# Pairing a Strand and Packing a Helix on a TerD Family Protein

## The Site

How do you hold on to a surface that asks for two kinds of chemistry at once? The target here was a TerD family protein from Streptomyces liliiviolaceus. Part of its site was a strand whose backbone could hydrogen-bond with a partner strand. Beside it lay greasy residues such as V32, V93 and F143, with charged ones, D30, D127 and E101, scattered around them. A binder had to satisfy the backbone, cover the grease and answer the charges.

The starting binder was a 70-residue minibinder. Its first strand ran along the target's strand, and its second helix lay across the greasy face. Every structure and every affinity outcome here was computed; nobody had measured binding, so whether any of these designs truly binds is unknown.

Target sequence: MGTVVGGLDKVEVRLKWDPSPLGESPRHLDIVAATYAADDPFGEPVYLVHYDSRSPDGTINVSRHSQTGQGFGFVEEMSLEFDRLSSAYARVVVGVVIHQEPDARTFADMSNAGTLIVKGYEELLTDDFSGVAHAAATTLAQFTRDDSGHE

Starting binder sequence: QSSPFTVREVRGALPREEIGDFDDLEDIAKEYKEEIEKLKEKSEEKREERALLWFLLLLAIRALRRRRRR

Here is the predicted structure of the unmutated complex.
Amino acid sequence: MGTVVGGLDKVEVRLKWDPSPLGESPRHLDIVAATYAADDPFGEPVYLVHYDSRSPDGTINVSRHSQTGQGFGFVEEMSLEFDRLSSAYARVVVGVVIHQEPDARTFADMSNAGTLIVKGYEELLTDDFSGVAHAAATTLAQFTRDDSGHE
Amino acid sequence: QSSPFTVREVRGALPREEIGDFDDLEDIAKEYKEEIEKLKEKSEEKREERALLWFLLLLAIRALRRRRRR
Repeated sequence: MGTVVGGLDKVEVRLKWDPSPLGESPRHLDIVAATYAADDPFGEPVYLVHYDSRSPDGTINVSRHSQTGQGFGFVEEMSLEFDRLSSAYARVVVGVVIHQEPDARTFADMSNAGTLIVKGYEELLTDDFSGVAHAAATTLAQFTRDDSGHE
Repeated sequence: QSSPFTVREVRGALPREEIGDFDDLEDIAKEYKEEIEKLKEKSEEKREERALLWFLLLLAIRALRRRRRR
């Protein structure tokens, strides 16, 4: 069941996975986000955000990146500052991709893989990728601008 | 006063067999864009499905990216 949580001013998406054993090619996962225009929020995305690409206004960026999974706990993080995101943009979709070079892998090939989406210390969503074992990439969540603001 | 965002879980996946050993991303992009156009003809209720196909295409491109050499 999907969870709808509102009032999001800033969130972080965190990703972890175990590194490859010594002698095997690295397992490389990325957090990816796409932004969508307010006048066409279900059309062609305007920007793709990943470790090599931040949003033009700097409000969405990968703040920590790992090419191997090496490290303790969550090793990759994307920051999304919705309270500063231009009103020209009304929807952001976030997903995770497994790089398919040099070796093609799926989430079934990952150990201890998981993602956590938080607002401050509040956990909004978790995913252990158990539902997408056959896949090389998956969506996690969409963030949509709520029109219920007030002054 | 800005409107705050809400979050909702979105289910979409890109099976490995759909992106296997693709060497020509133009063909993949063409197939996705054709399906997106078909869904536009079917109405507004298919808008989230269209948007999902766009995102899945972007994920496929990212998954198959080769490091550029200079």

## The Pairing Strand and the Helix End

The first design carried Q1L + E9V + A63Q, and its predicted affinity decreased. In the start, the binder's E9 packed on the target's L125 but sat near D127, a like charge. V9 kept the L125 packing, and the binder's R11 now formed a salt bridge with D127. At the helix end, though, Q63 lost A63's backbone pairing with Q100, L59 lost A137, and R66 lost its salt bridge with E101. Position 1 had no steady contact before or after. With gains and losses side by side, the contacts did not settle the cause.

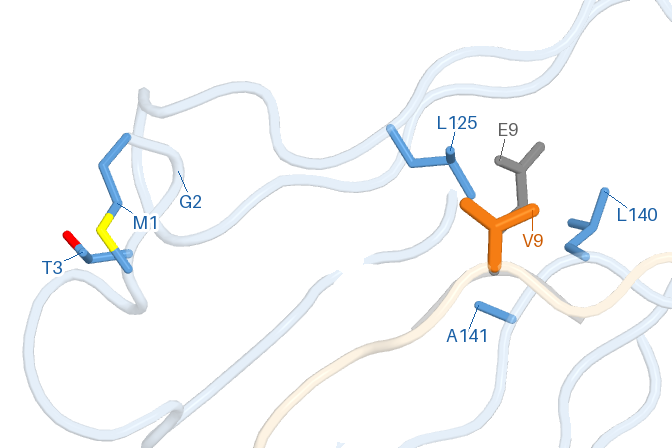
Close-up of E9V, with the old side chain gray, the new one orange and target residues blue, including L125, L140 and A141. Throughout, dashed lines are the polar contacts of just the one model drawn; only those that persist from model to model count as bonds in the text.

Back to the start, then, for V7A + R47I + R65L. Predicted affinity stayed about the same. A7 kept its backbone pairing with the target's V5 and its packing on F143, but no longer packed on V5 or L8. I47 still covered F42, as R47 had. L65 gave up a salt bridge with D52, while the binder's K33 gained one with E44. That exchange of one charge pair for another may be why little changed.

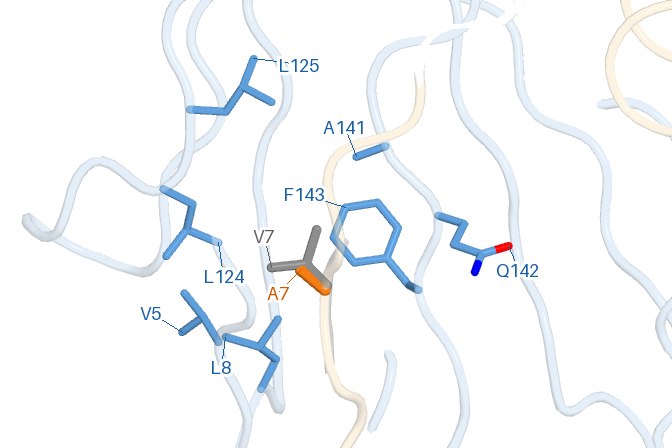
Close-up of V7A, with target residues including V5, L8, L124 and F143.

Next came P4Y + F5L + R62F, and predicted affinity decreased. In the start, P4 paired through its backbone with D146. F5 paired with G7 and L8 and packed against F82, L85, A90, F143, T144 and R145. R62 bridged to D30 and packed on H50. The mutated complex could not be modelled with confidence, so its new contacts could not be read. Phenylalanine has no charge to offer D30, but that was only one of three changes, and the cause stayed open.

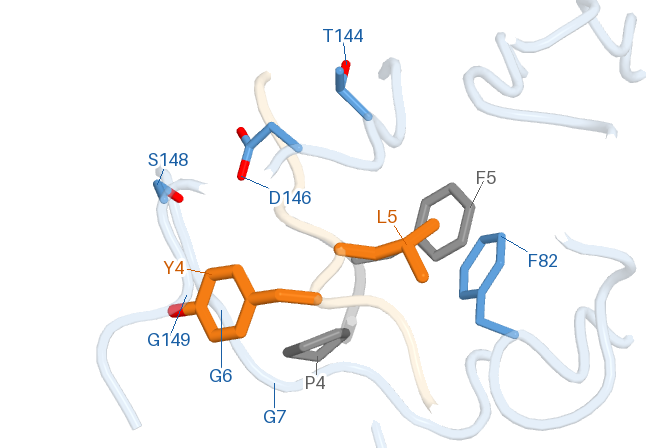
Close-up of P4Y and F5L, with target residues including G7, F82, T144 and D146.

Q1F + E9Q left predicted affinity essentially unchanged. Q9 held on to L125 without placing a negative charge near D127, and R11 gained a salt bridge with D127 plus packing on V132. Far away on the helix, R62 lost both D30 and H50, and W54 lost G43. One charge pair formed as another vanished, which may explain the balance. F1 found no steady contact.

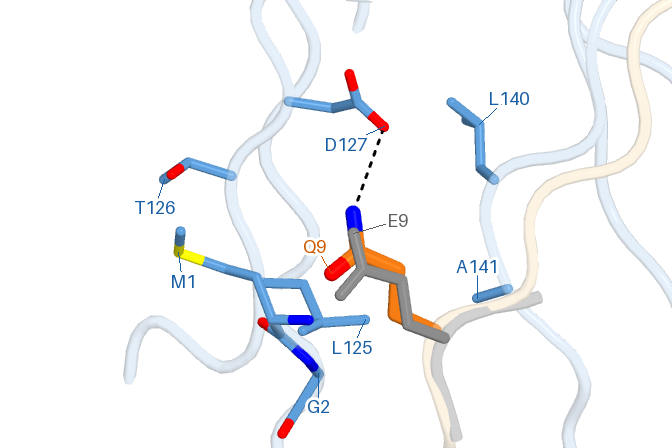
Close-up of E9Q, with target residues including L125, D127, L140 and A141.

## The F82 Cluster and the H134 Loop

With F5H + L14V + L59W, predicted affinity decreased. The binder's F5 had sat among F82, L85, A90 and F143; L14 had paired through its backbone with A136 and A137 and packed on A137; L59 had covered V32 and A137. No trustworthy placement emerged for the mutated version. Histidine is more polar than phenylalanine, so it probably suited the greasy cluster less well, though the other two mutations may have contributed.

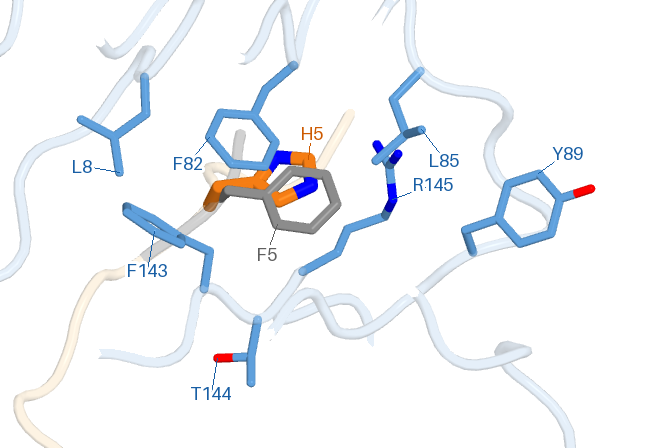
Close-up of F5H, with target residues including F82, L85, F143 and R145.

R16Q + L64V came next, and predicted affinity did not shift noticeably. Q16 kept R16's packing on A104 and T106 and its backbone pairing with H134, and added A136. V64 still covered Q100. Elsewhere, T6 gained hydrogen bonds to D146 through both its backbone and its side chain, and L52 reached T139, while R8 lost its packing on Q142, W54 lost G43 and F55 lost V32. R16 had formed no salt bridge, so its charge may have mattered little.

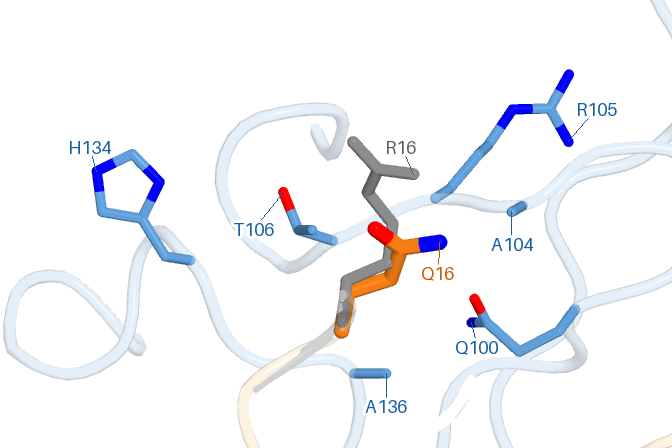
Close-up of R16Q, with target residues including Q100, A104, T106 and H134.

The design with L14M + L59N + R62H showed a decrease in predicted affinity. M14 preserved every contact L14 had made. N59, however, swapped packing on V32 and A137 for a marginal touch on L48, and H62 lost both D30 and H50. The whole binder shifted: A51 came away from F42, and W54 from G43 and E44, although R11 gained its bridge to D127. Asparagine's polarity was probably a poor match for V32 and A137, but the set did not isolate it.

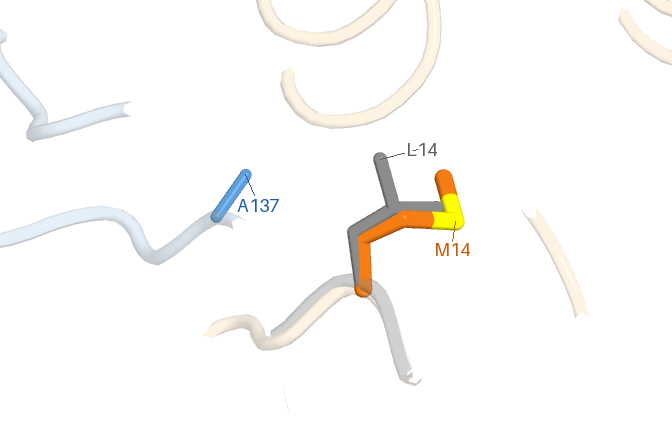
Close-up of L14M, with target residue A137.

F5Y + E17L also decreased predicted affinity. E17 had made only marginal contact with H134, whereas F5 was deep in contact with the F82 cluster. The model could not settle on a pose for the pair. Tyrosine keeps the aromatic ring but adds a polar hydroxyl, which may have been unwelcome among F82, L85 and F143.

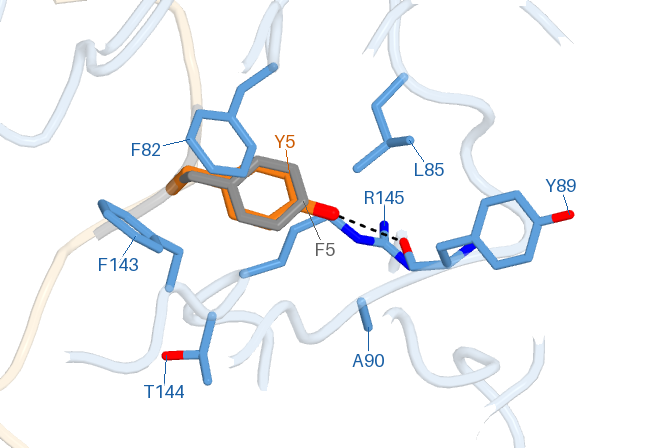
Close-up of F5Y, with target residues including F82, L85, A90 and F143.

## The P45 Patch and the Helix Face

L14F + W54F + A63K brought another decrease in predicted affinity. Here L14 had packed on A137, W54 had covered G43, E44 and P45, and A63 had paired through its backbone with Q100. The new interface could not be placed reliably. Phenylalanine is smaller than tryptophan, so F54 may have covered less of the P45 patch, but three mutations moved together.

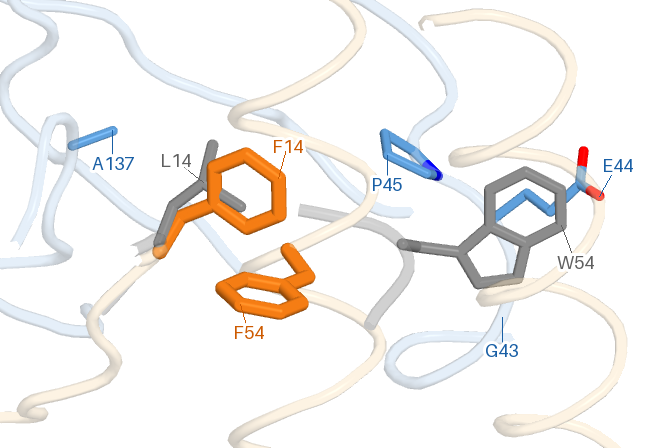
Close-up of L14F and W54F, with target residues G43, E44, P45 and A137.

For F5D + R62Q, predicted affinity decreased sharply. F5 had given the greasy cluster an aromatic ring, and R62 had given D30 a positive charge. The resulting contacts were too uncertain to interpret. An aspartate's negative charge is a poor partner for F82, L85 and F143, and that is a likely reason for so large a drop, even if Q62 also played a part.

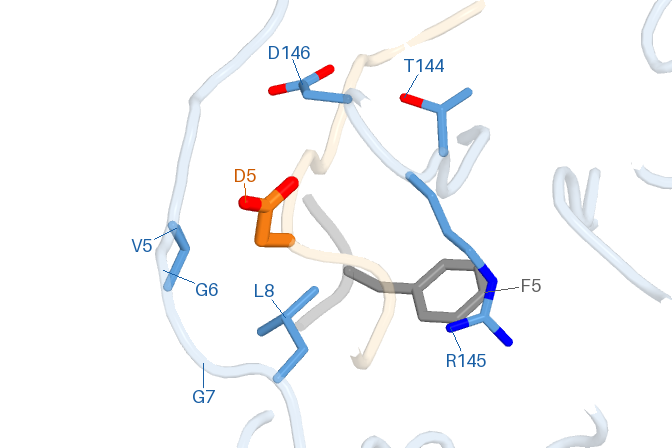
Close-up of F5D, with target residues including G7, L8, T144 and R145.

L14Y + I19F + R47P lowered predicted affinity as well. L14 had held A136 and A137, I19 had brushed A136, and R47 had packed on F42 from within the second helix. Again, no reliable arrangement was found. Proline tends to disrupt the middle of a helix, so P47 may have disturbed the segment that carried many of the binder's contacts.

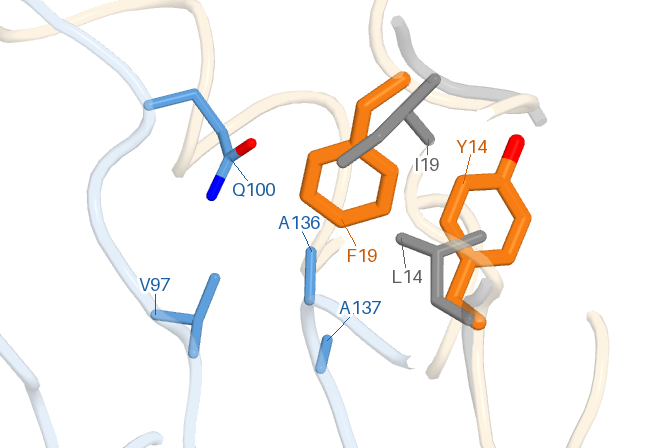
Close-up of L14Y and I19F, with target residues V97, Q100, A136 and A137.

## The Strand Beside L125 and F143

The mutations V7Q + R8M decreased predicted affinity. Q7 kept its backbone pairing with V5 and its packing on V5 and F143, but traded L8 for L124 and A141. M8 still paired with and packed on Q142, though it lost V4. Nearby, V10 lost its backbone pairing with L140, and W54 lost G43. E9's like-charge approach to D127 eased, and L59 gained V97. A polar glutamine among greasy residues may have cost more than those changes returned.

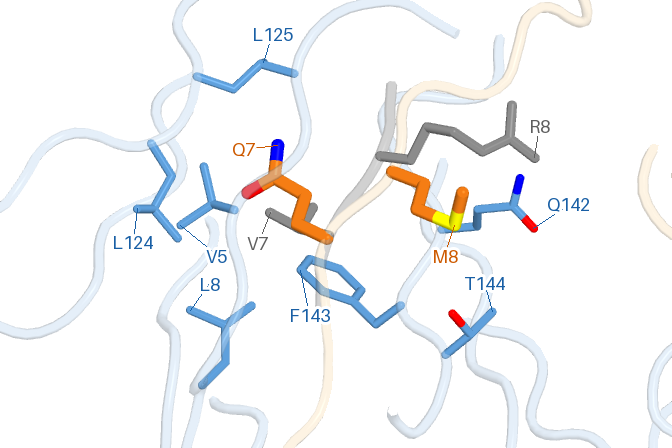
Close-up of V7Q and R8M, with target residues including V5, L124, Q142 and F143.

R11M + R62M left predicted affinity about level. R11 had only grazed T139; M11 packed on D127, V132 and L140. M62 kept H50 but lost the salt bridge with D30. R16 gained A136 and R67 gained E101, while R66 lost its bridge to E101, R8 its packing on Q142 and W54 its hold on G43. Methionine's new greasy contacts at 11 may have offset the lost charge pairs.

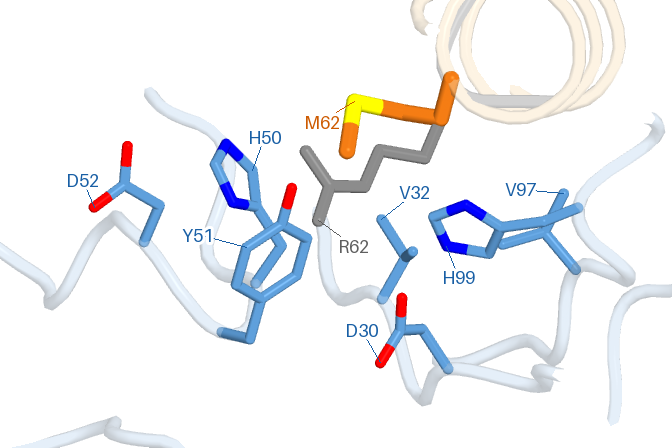
Close-up of R62M, with target residues including D30, H50, Y51 and D52.

Then Q1R + F5M + A63T, with no clear change in predicted affinity. M5 kept the backbone pairing with G7 and L8 and the packing on F82, F143, T144 and R145, losing L85 and A90. R1 formed a salt bridge with D83, and S2 now paired with D83 and hydrogen-bonded through its side chain to the backbone of L85. T63 traded the Q100 pairing for packing on H99, and R8 lost V4. Methionine is nonpolar, which may be why it served at position 5.

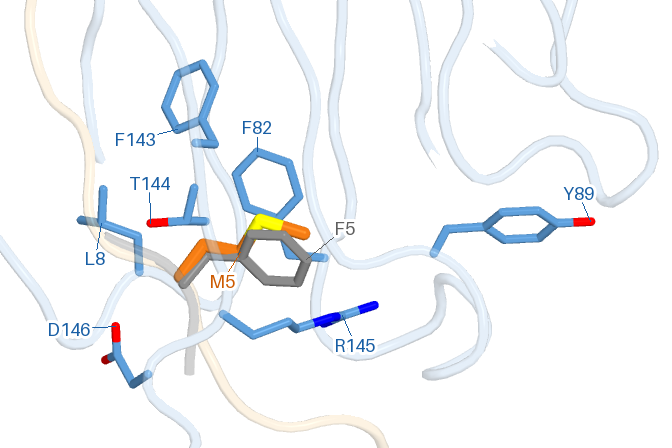
Close-up of F5M, with target residues including L8, F82, F143 and R145.

## The Strand's Approach and Its Centre

S2P + G12L, still built on the start, greatly increased predicted affinity. It became the best design so far, and both mutations were carried forward. P2 packed on S87, where S2 had made no steady contact. L12 kept its backbone hydrogen bonds with T139 but not the one to T138. S3 gained a backbone hydrogen bond to R145, R11 a salt bridge with D127, and E48 a hydrogen bond to Q142 in place of packing on F42. R8 lost V4 and Q142. Glycine is unusually flexible, so removing it may have steadied the strand, but the contacts alone did not explain so large a gain.

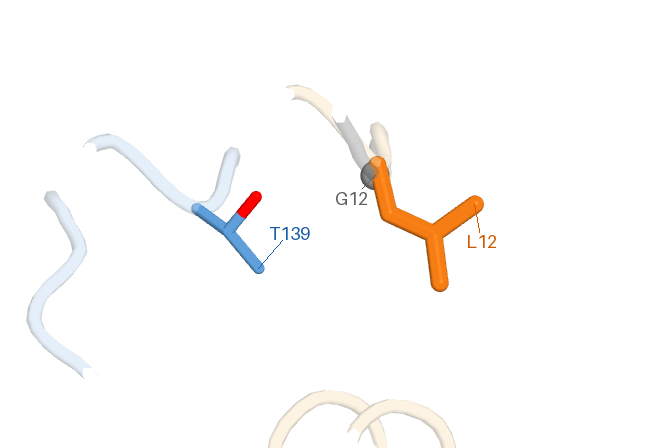
Close-up of G12L, with target residue T139.

On top of P2 and L12, S3P + F5L + I19G decreased predicted affinity. P3 kept S3's backbone hydrogen bond to R145 and its packing there, and P2 gained R145. L5 held F82, F143, T144, R145 and the pairing with L8, but lost the pairing with G7 and the packing on L85 and A90. G19 lost I19's light touch on Q100 and A136. Having no side chain to offer there may have hurt, though the contacts did not single out a culprit.

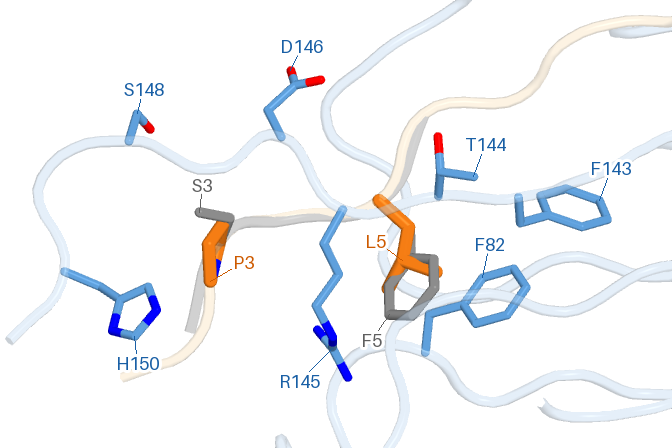
Close-up of S3P and F5L, with target residues including F82, F143, R145 and D146.

F5L + A13P + R47Q, made from that same P2 and L12 design, increased predicted affinity. This became the new best, and all three mutations were kept. L5 lost the backbone pairing with G7 and L8 and the packing on L85 and A90, yet still covered F82, F143, T144 and R145. P13 kept V132 and added H134. Q47 stayed on F42 without R47's charge. The extra nonpolar contact from P13 may have helped, but the three were never separated.

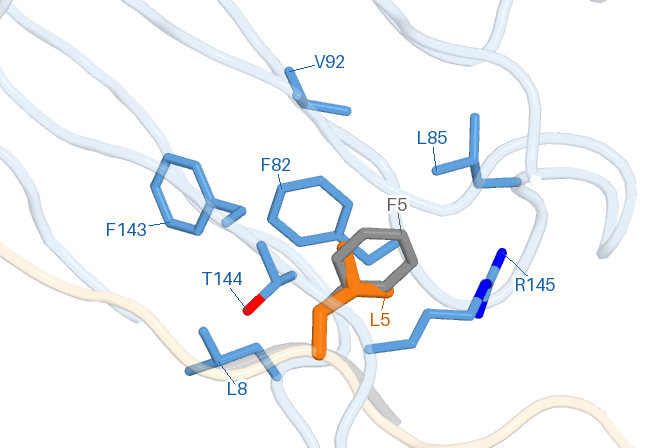
Close-up of F5L, with target residues including F82, L85, F143 and R145.

That last design was the overall best, with a predicted affinity far above the start's. It carried S2P, F5L, G12L, A13P and R47Q.

Final binder sequence: QPSPLTVREVRLPLPREEIGDFDDLEDIAKEYKEEIEKLKEKSEEKQEERALLWFLLLLAIRALRRRRRR

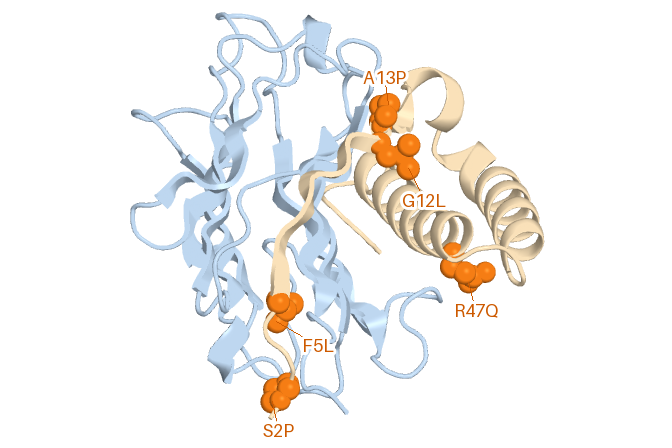
The whole final complex, target pale blue and binder pale orange, with the side chains that differ from the start as orange spheres.

## What This Target Wants from a Binder

The predictions favored a binder strand that paired closely with the target's. In the final model, T6, R8, V10, L12 and L14 made backbone pairings with T144, Q142, L140, T139 and the A136–A137 stretch.

Position 5 wanted a nonpolar side chain against F82 and F143. Leucine was in the best design, though also in two that fell, and methionine held level. Sets with histidine, tyrosine or, worst of all, aspartate lost predicted affinity, so polar and charged groups there were best avoided. Position 7 tolerated alanine, while glutamine appeared only in a set that fell. At 14, leucine remained the safest choice: every set that replaced it declined, though none tested it alone.

On the helix, F55 sat among V32, V93 and V94 and L59 on V32 and A137, both calling for nonpolar side chains; F55 was never varied, and asparagine at 59 lost its packing. W54 covered G43, E44 and P45, and its one replacement came in a losing set. Position 47 needed only something to lie on F42, as isoleucine and glutamine did, but proline was a risk.

Charge helped in places without being indispensable. R62 bridged to D30 and R11 to D127, yet methionine at both held predicted affinity level. Proline at 2 and leucine at 12 came with the largest gain, and proline at 13 with the last one; how much each contributed remained unresolved.